# Side-chain replacements in a nanobody against a Bacillus Atg14 domain-containing protein

The target was an Atg14 domain-containing protein from Bacillus.

Target sequence: MIDVHCDSCSNPFYIRLQEQSHVKGVIETFFVCPHCGKRTTAAVTNHEVRKKIDELKTLRLEIGRADSEKEIDILRLKVDKLKAEIDEKMTDLKQRYGKR

Starting nanobody, numbered sequentially rather than by an antibody scheme: QVQLVESGGGLAQAGGSLRLSCAASGRTFSIDAMAWFRQPPGKEREFVAAGSWFGGNTYYADSVKGRFTISRDNAKNTVYLQMNSLKPEDTAVYYCAASNDPLGPFRGGFDYWGQGTQVTVSS

In silico complex, binder last:
């Protein structure tokens, strides 16, 4: 648990994550400074991104069970590509739905 | 199976700069966030900065905001801490940490830790 200071009022607090549903299956994860009410967006996902995160979990399990370096290398490349896709989509969603 | 190796520590003068690196090696497929912590002499370990591999999120402790910058190289599973305008109060052992969860810094902590690198800032 991180003890942080608010960007707006400088008071210390412990982060408590909350979720808000938006239109089109978009979910925003955020936290609020309990002293001044400043809201900070931690992440924004939609159905497609959440599906890709599930795919990523599956690939990670496959790597953990793989018996050869060739298979591991192929799976790592797939993981890297999937992580880049998730990053791109989450960045776009945060720009569209995130409020600071 | 995951190793975190810090480098770039050393001695600096007040007002100077240092750049720390933390390279993750081994089976790094699980890492979704990386962070820096520090332990000043005689004090508890404290948060410095964190970055997520997803969504471009970065977070800083107030004491370093505006002076330190966390950055990353996704291809190398490496995170950097650029430390500018160093103060004697920045003297500490700096630790790299990594999490299997992109929100790990906010939910429960870090799965992997480096051994630390000493930063000493003299006046």
């Amino acid at each position: 648990m991180i003890d942080v200071h608010c960007d707006s009022c400088s008071n210390p607090f412990y982060i408590r994550l909350q979720e808000q549903s938006h239109v089109k299956g978009v979910i925003e994860t955020f936290f609020v400074c309990p002293h001044c009410g400043k809201r900070t967006t931690a992440a924004v996902t939609n159905h497609e991104v959440r599906k890709k995160i599930d795919e990523l979990k599956t690939l990670r399990l496959e790597i953990g069970r793989a018996d050869s370096e060739k298979e591991i290398d192929i799976l790592r490349l797939k993981v890297d590509k999937l992580k880049a896709e998730i990053d791109e989509k989450m960045t776009d969603l945060k720009q569209r739905y995130g409020k600071r | 199976q995951v190793q975190l190796v810090e480098s770039g520590g050393g001695l600096a003068q007040a007002g100077g700069s240092l750049r720390l690196s933390c390279a993750a090696s081994g089976r790094t497929f699980s890492i979704d966030a990386m962070a820096w912590f520090r332990q000043p002499p005689g004090k508890e370990r404290e948060f410095v900065a964190a970055g997520s591999w997803f969504g471009g999120n970065t977070y800083y402790a107030d004491s370093v905001k505006g002076r330190f910058t966390i950055s990353r190289d996704n291809a190398k599973n490496t995170v950097y801490l650029q430390m500018n305008s160093l103060k004697p109060e920045d003297t500490a052992v700096y630790y790299c940490a990594a999490s299997n969860d992109p929100l790990g810094p906010f939910r429960g902590g870090f799965d992997y830790w480096g051994q630390g690198t000493q930063v000493t800032v003299s006046s």

All structures and effects described here were computed from a predicted interface, not measured.

## Step 1: Phe29Asp/Asn57Phe

In the nanobody's CDR1, Phe29 lay against target Ile63 and made a backbone hydrogen bond to Arg60. In CDR2, Asn57 hydrogen-bonded to target Lys94 and the Ala42 backbone.

Predicted binding was improved, and both replacements were carried forward. Asp29 kept the old contacts and added a salt bridge to target Arg76, while binder Arg27 gained contacts with target Arg60 and Ile63. Phe57 only grazed the surface, so the likelier source of the gain was the acid placed beside a basic patch.

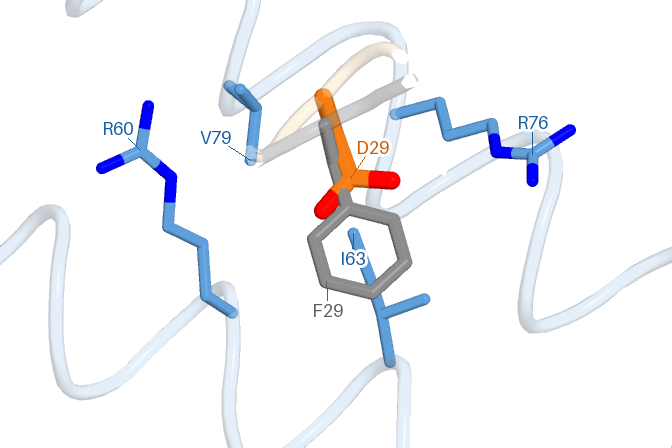
Phe29Asp, with the old side chain gray, the new one orange, and target Arg60, Ile63, Arg76 and Val79 blue. In every panel, a dashed line is a polar contact in that particular model; only those that persist from model to model count as bonds in the text.

## Step 2: Arg27Ser/Thr28Gly

Arg27 of CDR1 bonded to the target's Arg60 backbone and rested on Ile63, close to the like-charged Arg76. Binder Thr28 just brushed target Lys83.

The predicted effect was negative, and the pair was dropped. Neither new residue held a steady contact, and binder Asp29 came off target Ile63. Losing the arginine's reach, perhaps together with glycine's flexibility, probably loosened the loop.

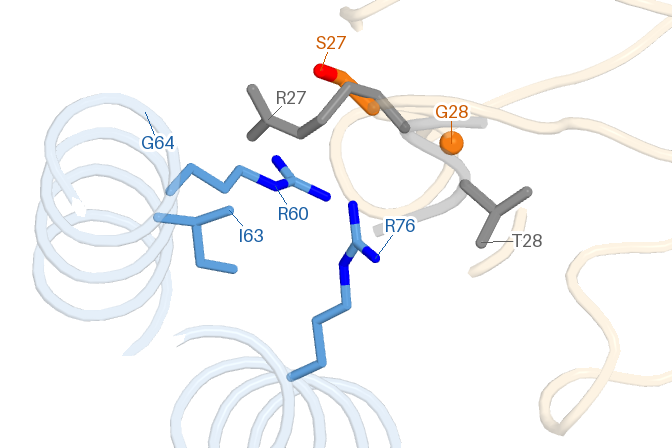
Arg27Ser/Thr28Gly with target Arg60, Ile63, Gly64 and Arg76.

## Step 3: Arg27Phe/Asp32Leu

Two charged CDR1 residues became hydrophobic: Arg27, which touched target Arg60 and Ile63, and Asp32, which formed a salt bridge with Arg60.

This was expected to reduce affinity and was not kept. Phe27 still covered target Ile63, and Leu32 met target Leu56 and Arg60, but the hydrogen bond and salt bridge were gone. Nonpolar contact apparently could not make up for them.

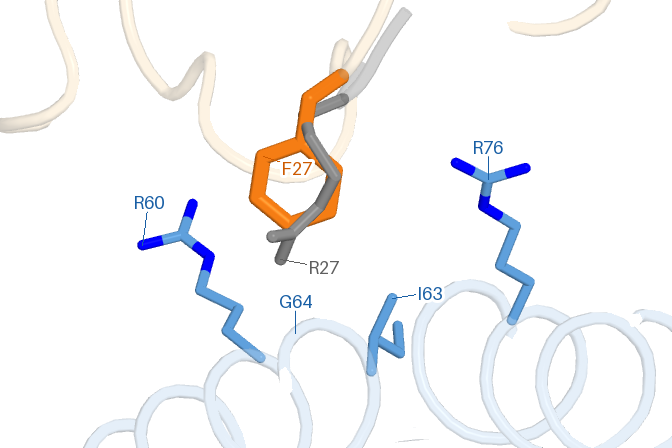
Arg27Phe beside target Arg60, Ile63, Gly64 and Arg76.

## Step 4: Ile31Asp/Leu103Tyr

Ile31 in CDR1 bonded through its backbone to target Lys83, and Leu103 in CDR3 sat against target Leu17 and Ala42.

Predicted binding was sharply reduced, so the step 1 design stayed. The variant could not be placed reliably on the target, which left no contacts to show which replacement was responsible.

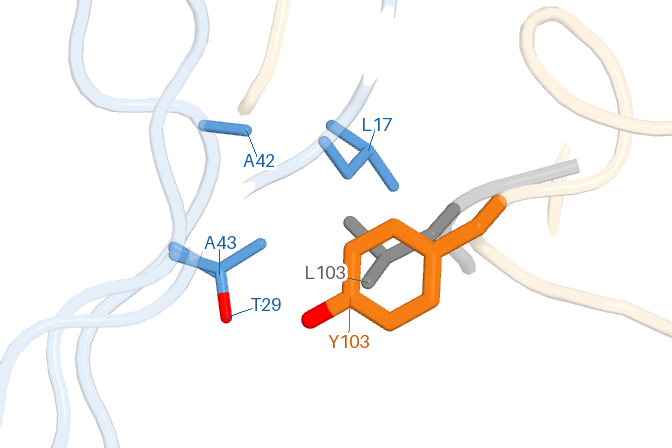
Leu103Tyr with target Leu17, Thr29, Ala42 and Ala43.

## Step 5: Ile31Glu/Gly55His

Both original residues made main-chain hydrogen bonds, Ile31 to target Lys83 and Gly55, in CDR2, to target Asp87.

The pair was predicted to be very harmful and was discarded. No dependable binding geometry emerged. A histidine may not fit where the backbone approaches the target so closely, though the new charge at position 31 could also be responsible.

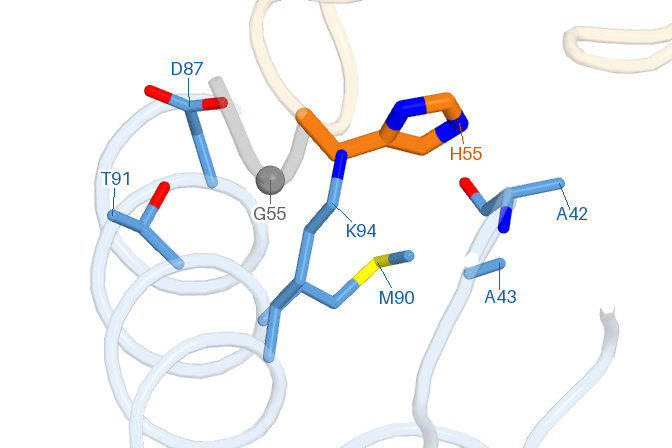
Gly55His near target Ala43, Asp87, Met90 and Lys94.

## Step 6: Asp32Val/Gly55Trp

The nanobody's Asp32 paired with target Arg60, while its Gly55 backbone bonded to target Asp87.

A strongly negative predicted effect ruled this variant out, and its position on the target was uncertain. Valine cannot form a salt bridge and tryptophan needs far more room than glycine, so either could plausibly have disrupted the interface.

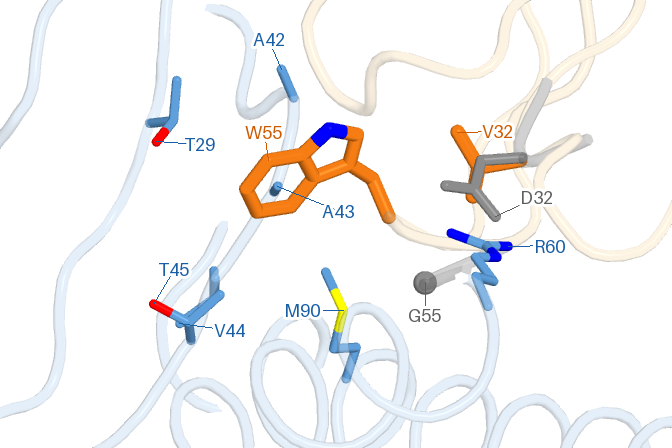
Asp32Val/Gly55Trp laid onto the earlier design's pose, with target Ala42, Ala43, Arg60 and Met90.

## Step 7: Trp53Leu/Phe57Asn

In CDR2, Trp53 made only glancing contact with target Asp87. Phe57, here returned to the starting asparagine, skimmed target Thr40, Thr41, Ala42 and Lys94.

Predicted binding was essentially unchanged, and the step 1 design remained the best design so far. Asn57 recovered its hydrogen bonds and Leu53 stayed peripheral, while binder Asp29 lost its salt bridge to target Arg76. Either these two positions mattered little, or gains and losses cancelled.

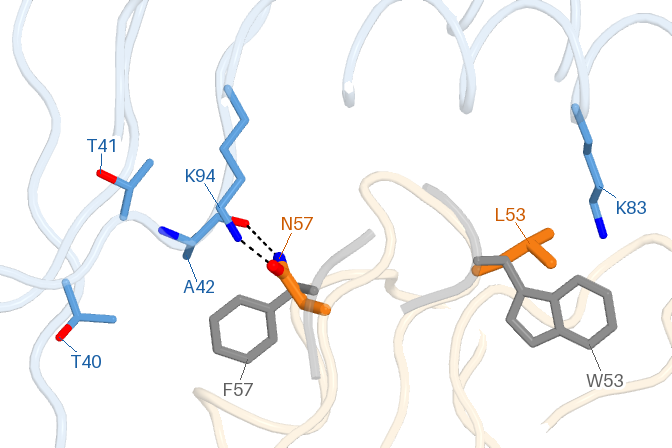
Trp53Leu/Phe57Asn with target Thr40, Thr41, Ala42, Lys83 and Lys94.

## Step 8: Ser30Gln/Ala33Ser

Within CDR1, Ser30 lightly touched target Arg60, and Ala33 had no persistent partner on the target.

These replacements were predicted to be helpful and joined the best design so far. Neither made a new contact, so the cause is unclear. Binder Asp29 gained a backbone hydrogen bond to target Lys83 and lost its salt bridge to Arg76, which suggests a small shift of the loop and a dispensable bridge.

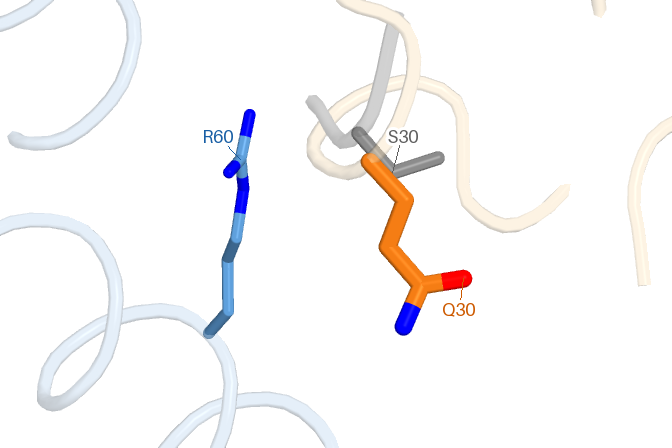
Ser30Gln next to target Arg60.

## Step 9: Asp32Ala/Leu103Val

Binder Asp32 now formed salt bridges with target Arg60 and Lys83, and Leu103 of CDR3 nestled against target Leu17, Thr29 and Ala42.

Shortening both was expected to reduce affinity greatly, and neither change was retained. Ala32 scarcely reached target Arg60, and Val103 only grazed target Ala43. The variant probably suffered from losing a charged anchor and a hydrophobic one together.

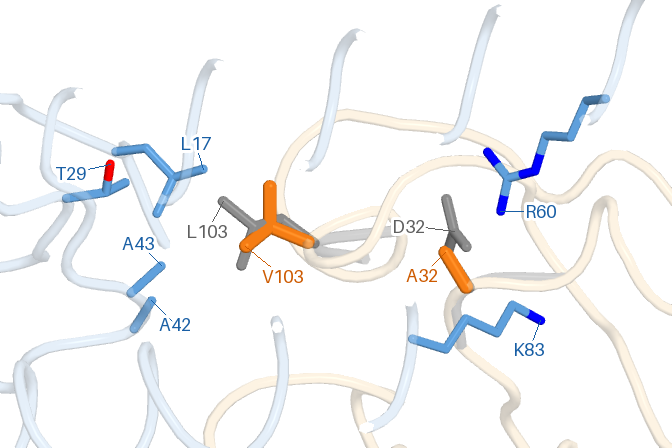
Asp32Ala/Leu103Val with target Leu17, Thr29, Ala42, Arg60 and Lys83.

## Step 10: Gly55Leu/Tyr59Phe

In CDR2, Gly55 bonded to target Asp87, while Tyr59 lay on target Val4 and hydrogen-bonded to the His5 backbone.

The predicted effect was large and negative, and the step 8 design stood. Leu55 pressed against target Ala43 and Met90 without the Asp87 bond, and binder Phe54 lost its own contact with Met90. Phe59 touched target Ile2, Val4 and Ile15 but lacked the hydrogen bond. Since all three variants that replaced Gly55 fared badly, crowding there is the likelier explanation.

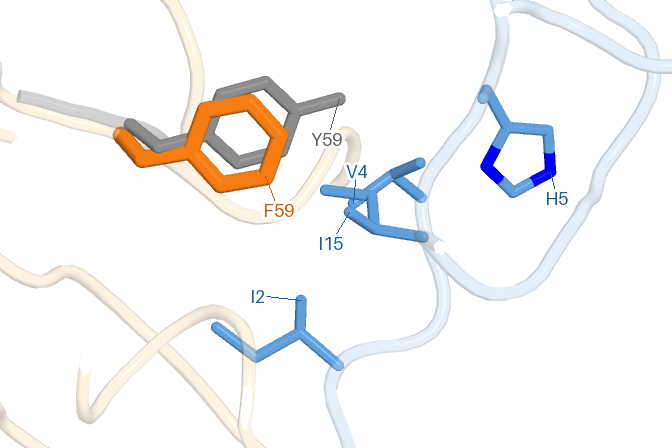
Tyr59Phe among target Ile2, Val4, His5 and Ile15.

## Step 11: Phe54Thr/Tyr59Val

Two CDR2 rings were replaced: Phe54, lodged among target Leu56, Lys83, Ile86 and Met90, and Tyr59, on target Val4 and His5.

Predicted binding was reduced, and the variant was set aside. Thr54 reached only target Lys83 and Ile86, Val59 made no lasting contact, and binder Gly55 lost its bond to target Asp87. Threonine was probably too small for the hydrophobic surface between the target's helices.

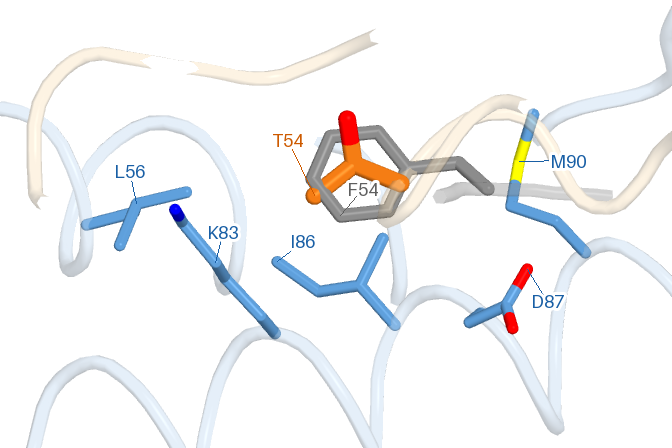
Phe54Thr with target Leu56, Lys83, Ile86, Asp87 and Met90.

## Step 12: Arg27Gln/Phe57Pro

Binder Arg27 engaged the target's Arg60 backbone and Ile63, whereas binder Phe57 was only loosely against target Ala42 and Lys94.

Predicted to be severely harmful, the pair was left behind. Gln27 merely brushed target Arg76, Pro57 settled on target Ala42, and binder Asp29 lost its bond to target Lys83. A weaker CDR1 grip fits the other Arg27 variants, and proline may also have strained CDR2.

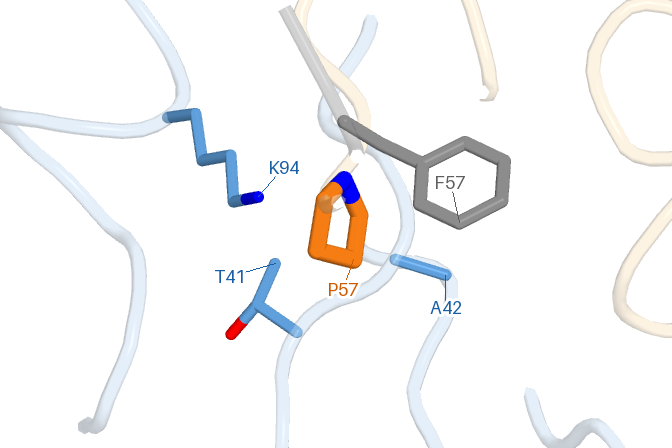
Phe57Pro beside target Thr41, Ala42 and Lys94.

## Step 13: Asp29Arg/Arg107Lys

Asp29 of CDR1 made backbone bonds to target Arg60 and Lys83 and touched Ile63 and Val79. Arg107 of CDR3 leaned on target Leu17.

The combination was expected to reduce affinity and was not adopted. Lys107 preserved the Leu17 contact. Arg29 kept the backbone bonds and formed a salt bridge with target Asp80, but it sat near the positive Arg76, and binder Gly26 and Arg27 lost their hold. Repulsion and a displaced loop may have outweighed the new bridge.

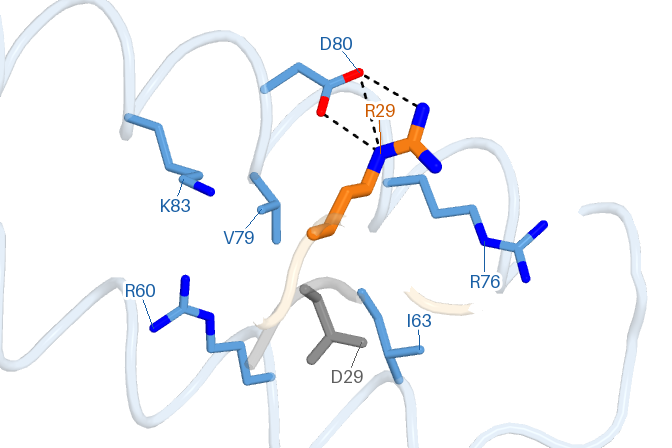
Asp29Arg with target Arg60, Ile63, Arg76, Val79, Asp80 and Lys83.

## Step 14: Tyr59Thr/Leu103Phe

Tyr59 in CDR2 contacted target Val4 and His5, and Leu103 in CDR3 covered target Leu17, Thr29 and Ala42.

The replacements were predicted to be harmless but offered no advantage, so the step 8 design stayed. Phe103 kept leucine's partners and added target Ala43, while Thr59 hardly touched the target. Binder Lys65 took over the bond to the target's His5 backbone, which may have helped offset the lost tyrosine.

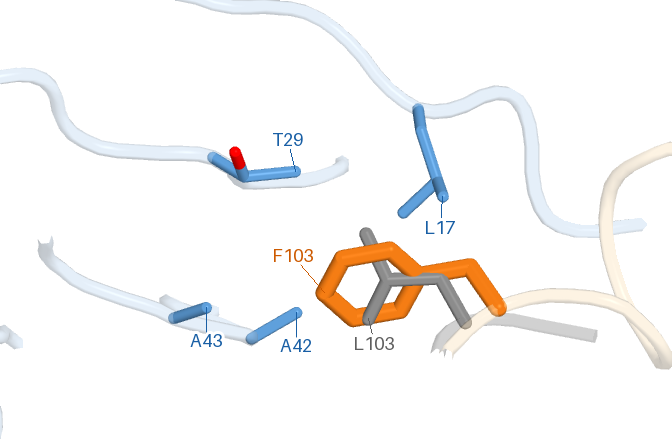
Leu103Phe against target Leu17, Thr29, Ala42 and Ala43.

## Step 15: Asp29Ser/Ile31Val

Both CDR1 residues bonded through their backbones to target Lys83, and Asp29 also contacted target Arg60, Ile63 and Val79.

Predicted binding was greatly reduced, and the pair was rejected. Val31 kept its bond, but Ser29 retained only target Arg60 and Val79, and binder Gly26 and Arg27 again lost their contacts. The resemblance to step 13 suggests that aspartate helped position the start of the loop.

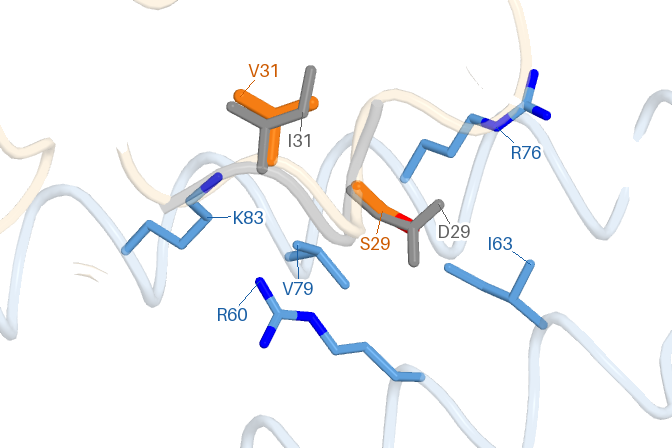
Asp29Ser/Ile31Val with target Arg60, Ile63, Arg76, Val79 and Lys83.

## Step 16: Asp29Lys/Arg107Tyr

Binder Asp29 sat among target Arg60, Ile63, Val79 and Lys83, and binder Arg107 lay along target Leu17.

The predicted effect was strongly negative, leaving the best design so far in place. The modelled complex was too uncertain to interpret. Lysine might be repelled by this basic patch, but a cost from Tyr107 cannot be excluded.

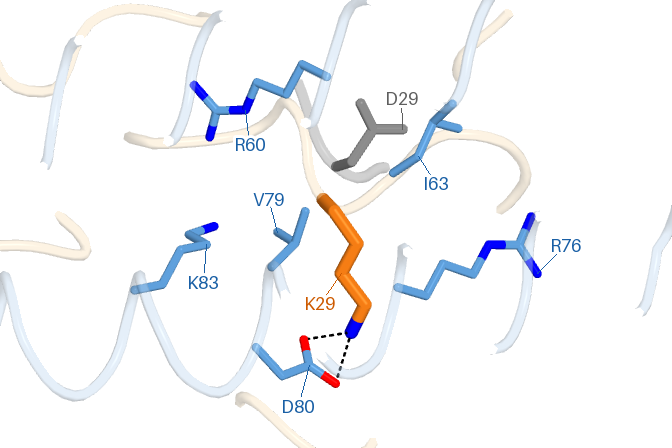
Asp29Lys near target Arg60, Ile63, Arg76, Val79, Asp80 and Lys83.

## Step 17: Phe54Tyr/Pro102Phe

Phe54 of CDR2 rested against target Leu56, Lys83, Ile86 and Met90, while Pro102 of CDR3 made no consistent target contact.

This pair was expected to enhance affinity and was kept. Tyr54 held the same partners and added target Ile53 and Asp87. Phe102 reached target Ala43 and Met90, and binder Leu103 also gained Ala43. Broader packing, with both rings on Met90, probably explains the gain, though neither replacement was tried alone.

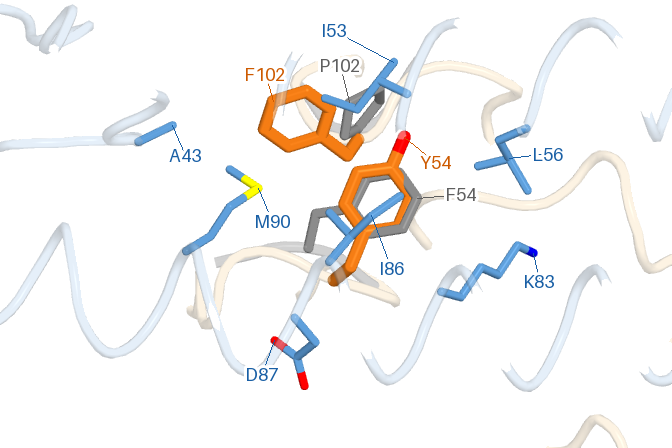
Phe54Tyr/Pro102Phe with target Ala43, Ile53, Leu56, Ile86, Asp87 and Met90.

## The final design and what the target favors

The best design overall carried Phe29Asp/Ser30Gln/Ala33Ser/Phe54Tyr/Asn57Phe/Pro102Phe. Its predicted binding was much improved over the start, with moderate confidence in the modelled interface.

Final sequence: QVQLVESGGGLAQAGGSLRLSCAASGRTDQIDSMAWFRQPPGKEREFVAAGSWYGGFTYYADSVKGRFTISRDNAKNTVYLQMNSLKPEDTAVYYCAASNDFLGPFRGGFDYWGQGTQVTVSS

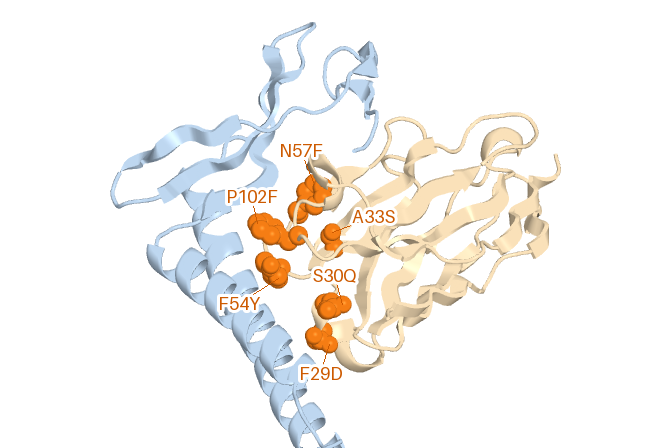
The whole final complex, with the target pale blue, the binder pale orange and side chains that differ from the start as orange spheres.

Because replacements came in pairs, preferences at single positions are inferences. Against the target's basic helical face of Arg60, Arg76 and Lys83, the predictions favor a CDR1 with aspartate at 32 for salt bridges, aspartate at 29, and arginine at 27 to reach the target's Arg60 backbone and Ile63. They also favor keeping binder Ile31, although its contact was through the backbone.

On the target's hydrophobic surfaces, they favor aromatic rings at binder positions 54 and 102 around target Met90, and leucine or phenylalanine at 103 over target Leu17 and Ala42. Binder position 55 appears to need glycine, with its backbone bonded to target Asp87. Binder Phe106 and the framework salt bridges, from Lys65 to target Asp7 and from Arg72 to target Asp87, also formed part of the interface but were never varied. Binder positions 53, 57 and 59 tolerated some change.

The predictions argue against bulk at binder position 55, a positive charge or serine at 29, an acid at 31, loss of the charged side chains at 27 or 32, small side chains at 54 or 103, and possibly proline at 57 or tyrosine at 103.